Mutations in an antibody Fv directed at a putative Se/S carrier protein-like domain-containing protein

The target is a putative Se/S carrier protein-like domain-containing protein from Bacillota, possibly a single domain of it: MADPMPVTDYYVLFFSHTSGMALYEFVRQRGIRVRISPAPRAATSCCGMSLLVEQRELEAVKACIEVSGIEIDKIVLLPRQIDPMRHKFC

The starting Fv, numbered sequentially along each chain, is: VH: EVQLVESGGGLVQPGGSLRLSCAASGFTSDEPYWHWVRQAPGKGLEWVASIFPSVNFQSYADSVKGRFTISADTSKNTAYLQMNSLRAEDTAVYYCARYDLNLEVIGSGIYFEYWGQGTLVTVSS VL: DIQMTQSPSSLSASVGDRVTITCRASQSVSSNFAWYQQKPGKAPKLLIYSASTLQSGVPSRFSGSRSGTDFTLTISSLQPEDFATYYCQQRYGFTYTFGQGTKVEIK

Predicted structure:
């Protein structure tokens, strides 16, 4: 009955690769750790790119979204996806 | 009750300097974003500078870049505008404005939610 | 650079009139648009943010809307206390741009 809780991460989803890369660069320039990751299969956006954000960085990433004014689709909390290789950008 | 109070305005000669202060009281948020907006006599509003302490970022209007510096002291709940190399066209009422980031609501944008009463800066020979 | 063209520059209206003020942005940054009210001798006050969301404490006679790069502030029934200058504001990148203002005078 008691399965272990899955490891979960936050994904920032975008409508375009351009917005995703712009936010990635802004966040990185602030010294905040995030990773480019394939968008989860549940995503409905046209771009397969997302930013993978650990919980401890989430508040700082949210602040960067507001400060940069870069449009995002949404932030989702999902079970961590195992990806031995990074996927191509959109 | 929340309040923003600007100070440090006055008369200064061209090429001179002034430092404006904006003291906040009554706020409960620890995520303040600060803005300076100016208004020349009989004219409209002009954004001058913003500071976003939680992400260590500042931005400036092109008209003031290299001459003005915005800063904040979180422990004193106070923002500052250092104005150097002042020109006649910098004559204005300078307003402090503030936005308190709400981390539960993202994507709504940053707006000038609270305003002080303004402080007059006159740059004249 | 973003420019905000606000029209009209001034208007006179009677109490009870419907008043409409428009701003056109030269480019759109879709999420950051606001309206401010400024009474003579006072600081501006935020009325509407996110193009159409009413700030707390603002009377329901105020509303905002967007169509593409055109943004509209409407006062459904003008009141004496609505005599003021109204400014639109849009963000582009890390900068903010105000419209030139619309002065509303009560007859």
């Amino acid at each position: 009955m008691a399965d272990p809780m899955p490891v979960t991460d936050y994904y920032v989803l975008f409508f375009s690769h351009t917005s995703g890369m712009a936010l990635y660069e802004f966040v990185r320039q602030r010294g905040i750790r995030v990773r480019i990751s394939p968008a989860p299969r549940a995503a409905t956006s046209c771009c397969g790119m997302s930013l993978l954000v650990e919980q401890r960085e989430l508040e700082a990433v949210k602040a960067c979204i507001e400060v940069s004014g870069i449009e995002i689709d949404k932030i989702v909390l999902l079970p961590r996806q195992i990806d031995p290789m990074r996927h191509k950008f959109c | 009750e929340v309040q923003l109070v600007e100070s440090g305005g006055g008369l200064v000669q061209p090429g001179g300097s002034l430092r404006l202060s904006c003291a906040a009281s009554g706020f409960t948020s620890d995520e303040p974003y600060w803005h300076w907006v100016r208004q020349a006599p009989g004219k409209g509003l002009e954004w001058v500078a913003s500071i976003f302490p939680s992400v260590n970022f500042q931005s400036y209007a092109d008209s003031v870049k290299g001459r003005f510096t915005i800063s904040a002291d979180t422990s004193k709940n106070t923002a500052y505008l250092q104005m150097n190399s002042l020109r006649a066209e910098d004559t204005a009422v300078y307003y402090c404005a503030r936005y308190d980031l709400n981390l539960e609501v993202i994507g709504s944008g940053i707006y000038f939610e609270y305003w002080g009463q303004g402080t007059l800066v006159t740059v004249s020979s | 650079d973003i420019q905000m063209t606000q029209s009209p520059s001034s208007l006179s209206a009677s109490v009870g009139d419907r008043v409409t003020i428009t701003c056109r942005a030269s480019q759109s940054v879709s999420s950051n648009f606001a309206w401010y009210q400024q009474k003579p001798g006072k600081a501006p006050k935020l009325l509407i943010y996110s193009a159409s969301t009413l700030q707390s404490g603002v009377p329901s006679r105020f509303s905002g809307s967007r169509s593409g790069t055109d943004f509209t502030l409407t006062i459904s029934s003008l009141q004496p206390e609505d005599f003021a200058t109204y400014y639109c504001q849009q963000r582009y990148g890390f900068t903010y741009t105000f419209g030139q203002g619309t002065k509303v005078e009560i007859k």

All structures and binding effects described here come from computation, and none has been measured.

The first variant, VH I106E with VH G107K, gives a large predicted loss against the starting design, which remains the baseline. VH Ile106 lies against target Lys62, Ile65 and Glu66, and the VH Gly107 backbone hydrogen-bonds to that glutamate. The variant cannot be placed reliably, but two new charges probably disturb this close fit of CDR-H3.

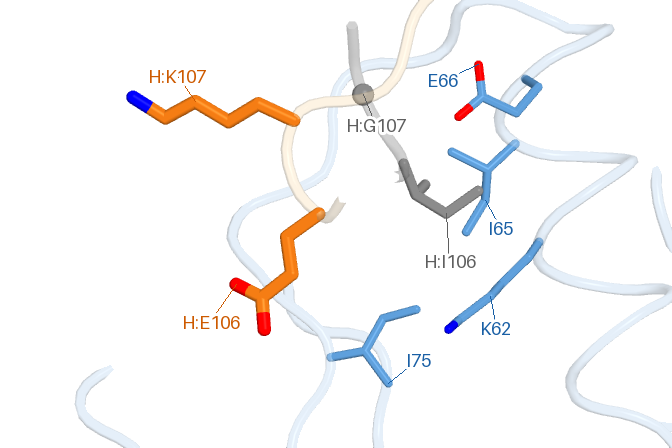
VH I106E and G107K, with old side chains in gray, new ones in orange, and target Lys62, Ile65, Glu66 and Ile75 in blue. Each close-up shows one of several predicted models, with close polar atoms joined by dashes; the text counts only contacts that most of the models share.

Pairing VH G107R with VH I110K is also predicted to be very harmful. Both original residues contact target Glu66, and VH Ile110 also meets target Val67. Positive charges might seem suited to a glutamate, yet no dependable complex emerges, suggesting that shape matters more here than charge pairing.

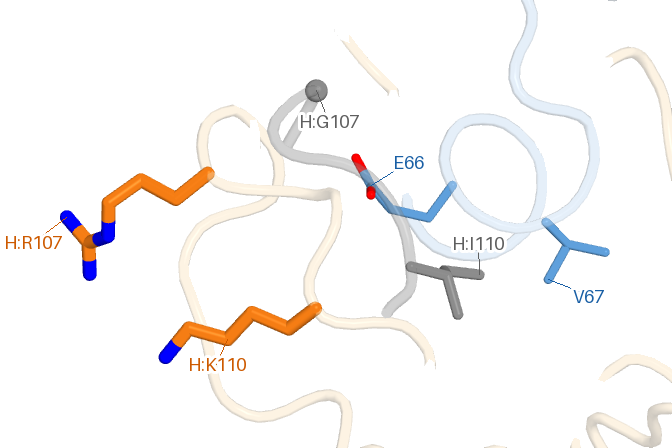
VH G107R and I110K, overlaid on the baseline pose, beside target Glu66 and Val67.

VL R91E alone produces a large predicted loss. VL Arg91 donates hydrogen bonds to the backbone of target Glu66 and Val67. Glutamate cannot do this and may be repelled by the carbonyl oxygens, although the variant's placement is too uncertain to confirm it.

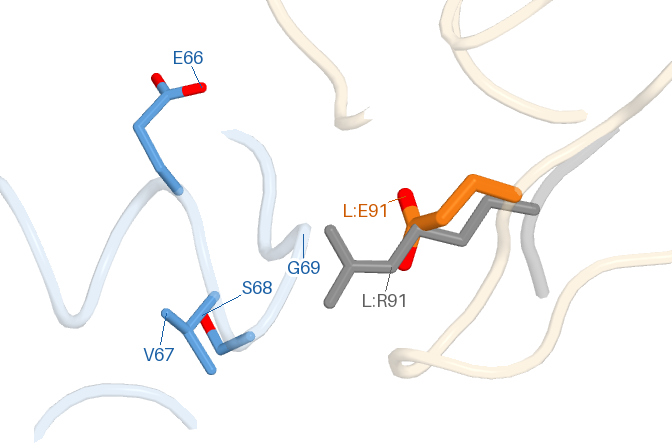
VL R91E, overlaid on the baseline pose, with target Glu66, Val67, Ser68 and Gly69.

A large predicted loss also follows VL S31K with VL R91N. VL Ser31 has no consistent target contact, while asparagine at VL 91 may be too short to reach the backbone that arginine engages. No clear binding mode is found, and the two effects cannot be separated.

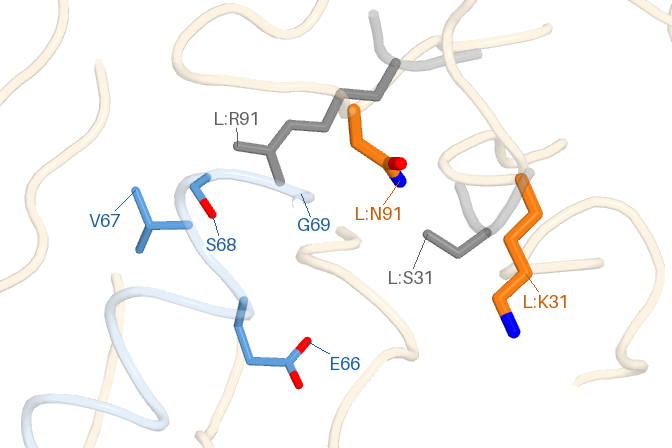
VL R91N and S31K with target Glu66, Val67, Ser68 and Gly69.

VH I106D is predicted to be strongly harmful. The isoleucine offers a nonpolar surface to target Ile65 and the neighboring Lys62 and Glu66. The variant has no reliable placement, but a short, charged aspartate would probably cover this patch poorly and be costly to remove from water.

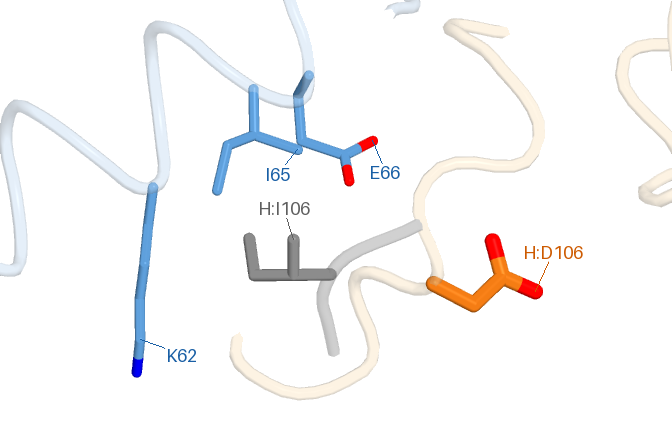
VH I106D, overlaid on the baseline pose, against target Lys62, Ile65 and Glu66.

VH I110V gives a predicted loss, though a smaller one. Valine keeps the branched, nonpolar character of the isoleucine that rests on target Glu66 and Val67, but is one carbon smaller. Even this leaves the complex uncertain, which suggests that reach matters at this position.

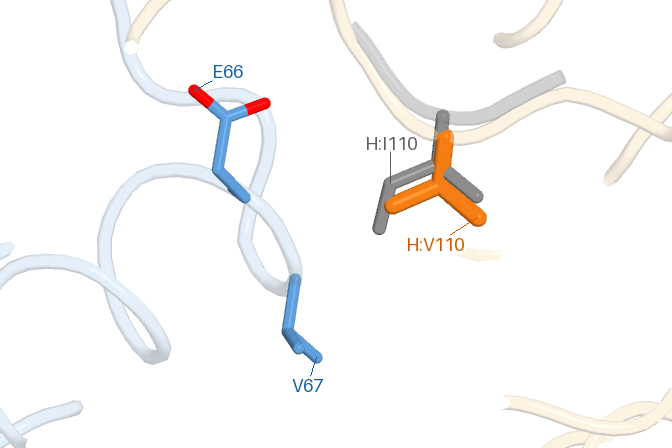
VH I110V next to target Glu66 and Val67.

VH V105K with VL G93L yields a predicted gain and becomes the baseline. VH 105 only grazes target Glu66, whether as valine or lysine. VL Gly93 brushes target Ser68, whereas leucine makes light contact from target Val67 through Ile70. Wider coverage of this helix end and loop may explain the gain, despite a lost hydrogen bond between the VH Leu103 backbone and target Lys62, but neither mutation is tested alone.

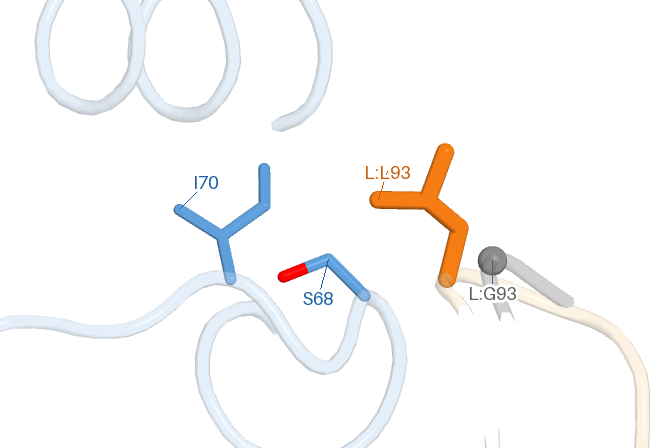
VL G93L near target Ser68 and Ile70.

On this new baseline, VH G109R with VL F94M is predicted to be harmful. VH 109 stays in marginal contact with target Glu66. VL Met94 keeps the phenylalanine's packing against target Phe26 and Val67 and adds a backbone hydrogen bond to the latter, but leaves target Ser68. Other contacts appear, yet VH Val55 loses target Cys64 and Val67, and VH Phe57 loses target Phe26. These nonpolar losses in CDR-H2 may outweigh the additions.

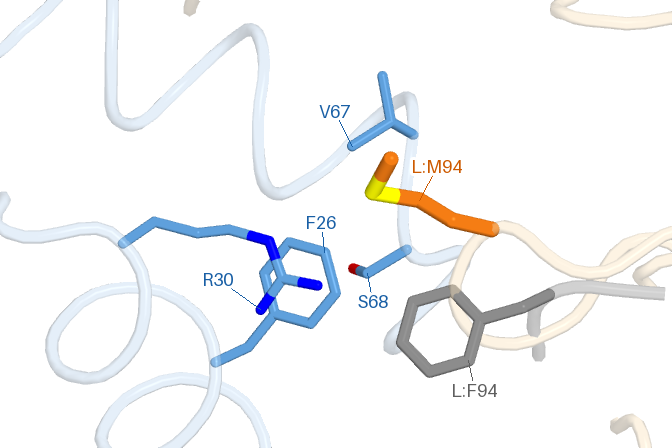
VL F94M with target Phe26, Arg30, Val67 and Ser68.

Combining VH I106L and VH I110D brings a large predicted loss. Leucine preserves the nonpolar character facing target Lys62, Ile65 and Glu66, while aspartate puts a negative charge where VH Ile110 touches that glutamate. Repulsion is plausible, but the variant has no trustworthy structure, and the leucine's shape could also contribute.

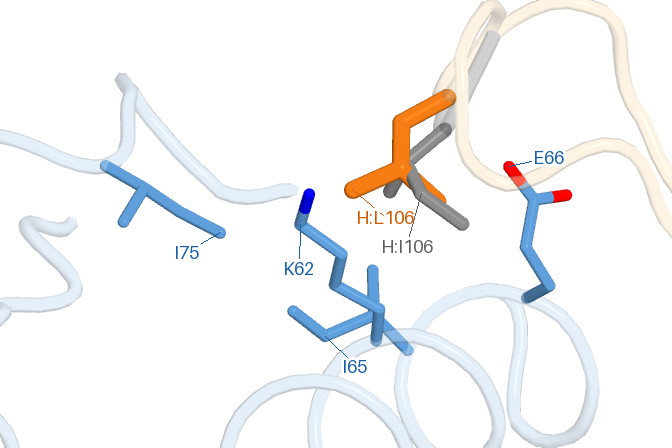
VH I106L with target Lys62, Ile65, Glu66 and Ile75.

VH S54T with VH F57P is predicted to be very harmful. VH Ser54 scarcely reaches target Ala63, whereas VH Phe57 rests against target Phe26. Proline removes the aromatic ring and restricts the backbone, which may help explain why no convincing complex forms.

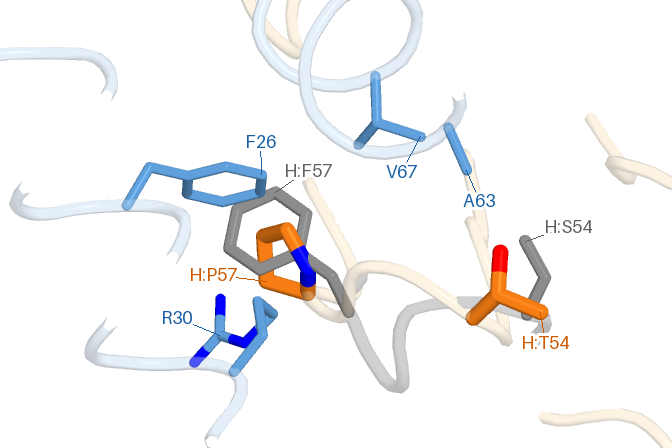
VH F57P and S54T, overlaid on the baseline pose, with target Phe26, Arg30, Ala63 and Val67.

For VH I106P, the predicted loss is again large. Packing against target Lys62, Ile65 and Glu66 shrinks to a glancing contact with the glutamate, and VH Leu101 loses target Ala63, although VH Phe57 gains target Val67. Together with the aspartate result, this suggests that VH 106 needs a nonpolar side chain that projects toward the helix.

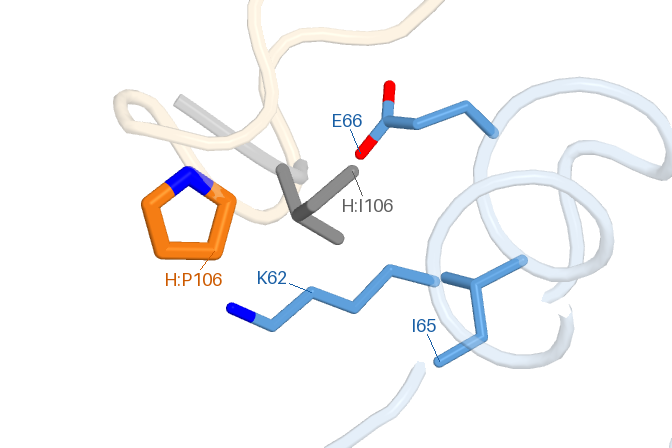
VH I106P facing target Lys62, Ile65 and Glu66.

VH E31K with VL F94T is predicted to be helpful, and both mutations pass into the baseline. VH Glu31 has no steady partner on the target, but lysine forms a salt bridge with target Glu59. VL Thr94 keeps target Ser68 while giving up target Phe26 and Val67. Contacts with target Ala63 and Val67 also shift from VH Val55 and Leu101 toward VH Phe52, Phe57 and Leu103. The charge reversal is an appealing explanation, though it is not isolated.

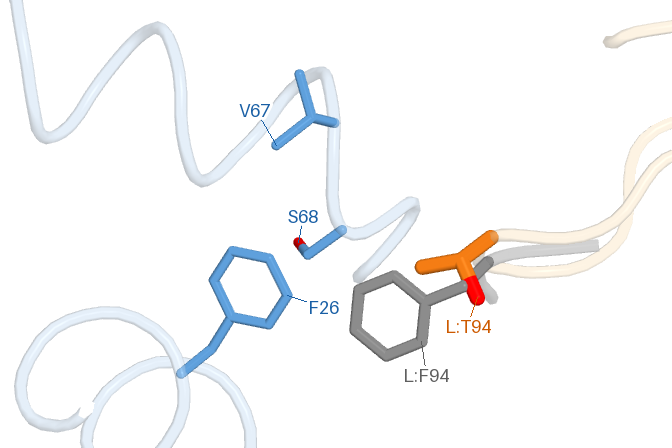
VL F94T with target Phe26, Val67 and Ser68.

A large predicted loss accompanies VH F52I with VH G107F. VH Phe52 covers target Ala63 and Val67, and the VH Gly107 backbone bonds to target Glu66. The variant's position is unresolved. As with lysine and arginine at VH 107, a bulky residue may obstruct a close approach or a loop conformation that glycine allows.

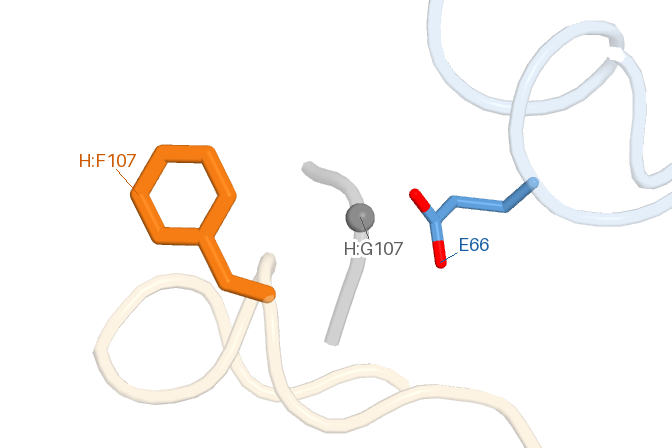
VH G107F, overlaid on the baseline pose, beside target Glu66.

VH F52I with VL R91L is predicted to be harmless but no better, so the baseline stands. VH Ile52 keeps target Val67 and loses target Ala63, while VL Leu91 gives up the arginine's hydrogen bonds and only skims target Val67 and Ser68. VH Phe57 loses its packing and VH Val55 moves from target Cys64 to Ala63, but VH Gly109 and Ile110 regain contacts with target Glu66, perhaps compensating. The arginine is thus replaceable in this setting, and the preceding loss more likely stems from VH G107F.

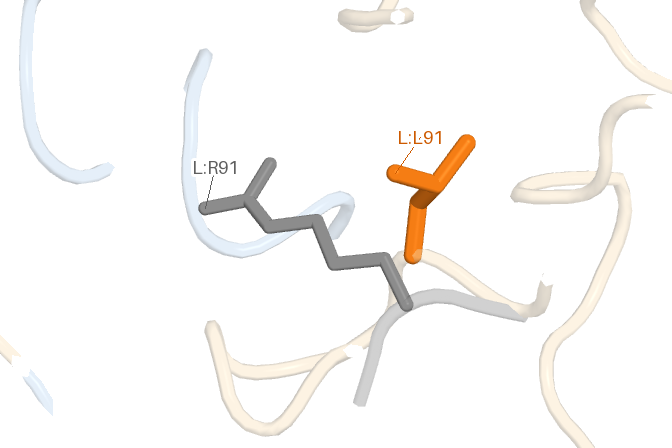
VL R91L, with the baseline binder overlaid on the new pose and no target residue near enough to draw.

VH V55L on its own gives a predicted gain and is carried forward. Valine touches target Ala60 and Cys64, whereas leucine spans target Ala63, Cys64 and Val67. VL Leu93 also settles against target Ile70. The longer side chain probably fits this nonpolar face of the helix more fully.

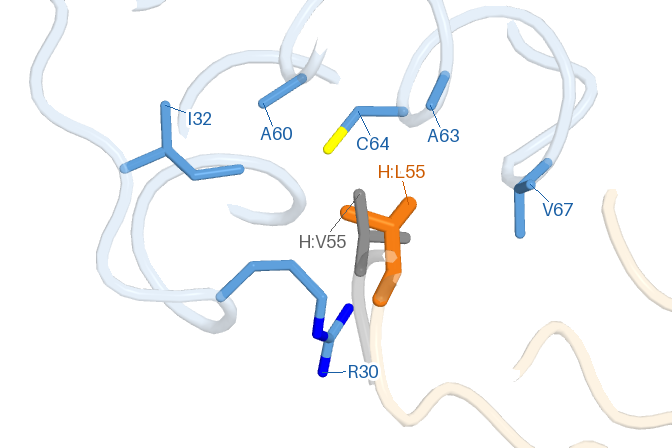
VH V55L with target Arg30, Ile32, Ala60, Ala63, Cys64 and Val67.

VH L55V with VH N56G results in a predicted loss. The restored valine contacts target Arg30 and Cys64 but not target Ala63 or Val67, and VL Leu93 loses its packing against target Ile70. VH Asn56 has no steady contact, and the glycine just reaches target Arg30, which VH Phe57 also meets. These additions apparently fail to replace what the leucine provides.

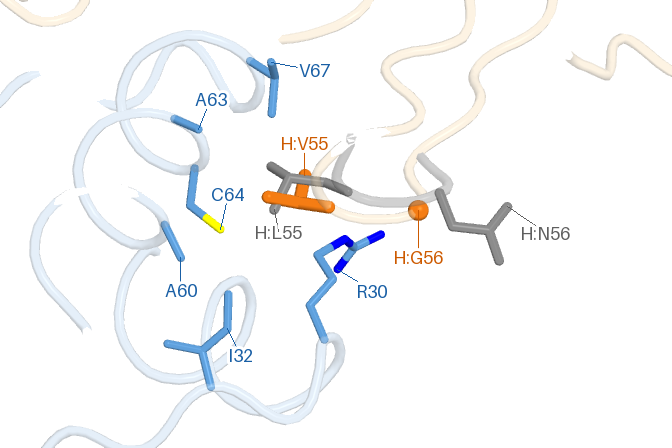
VH L55V and N56G with target Arg30, Ile32, Ala60, Ala63, Cys64 and Val67.

The best design carries VH E31K, V55L and V105K with VL G93L and F94T. It has a confidently modelled interface and shows a large predicted gain over the start: VH: EVQLVESGGGLVQPGGSLRLSCAASGFTSDKPYWHWVRQAPGKGLEWVASIFPSLNFQSYADSVKGRFTISADTSKNTAYLQMNSLRAEDTAVYYCARYDLNLEKIGSGIYFEYWGQGTLVTVSS VL: DIQMTQSPSSLSASVGDRVTITCRASQSVSSNFAWYQQKPGKAPKLLIYSASTLQSGVPSRFSGSRSGTDFTLTISSLQPEDFATYYCQQRYLTTYTFGQGTKVEIK

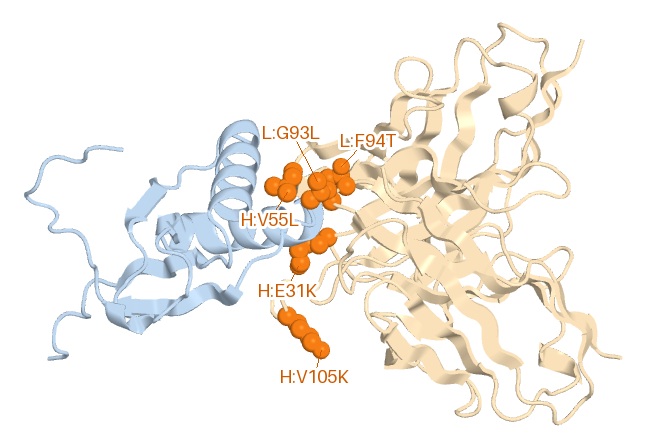
The final complex, with the target in pale blue, the binder in pale orange and side chains that differ from the start as orange spheres.

Overall, the predictions favor nonpolar coverage of the target helix from Glu59 to Ser68. Aromatic VH Tyr33, Phe52 and Phe57 gather around target Val67, joined by VH 55, where leucine is preferred to valine. Aliphatic VH Leu101, Leu103 and Ile106 cover the side bearing target Lys62 and Glu66, and the VH Gly107 backbone bonds to that glutamate. At the helix end, VL Arg91 bonds to the target backbone, while VL Leu93 and Thr94 meet target Ile70 and Ser68, respectively. A lysine at VH 31 may help near target Glu59, although its salt bridge is not among the final design's main contacts.

The predictions disfavor aspartate or proline at VH 106, a shorter side chain at VH 110 and glutamate at VL 91. On the less direct evidence of paired mutations, they also disfavor bulk at VH 107, charge at VH 110 and proline at VH 57.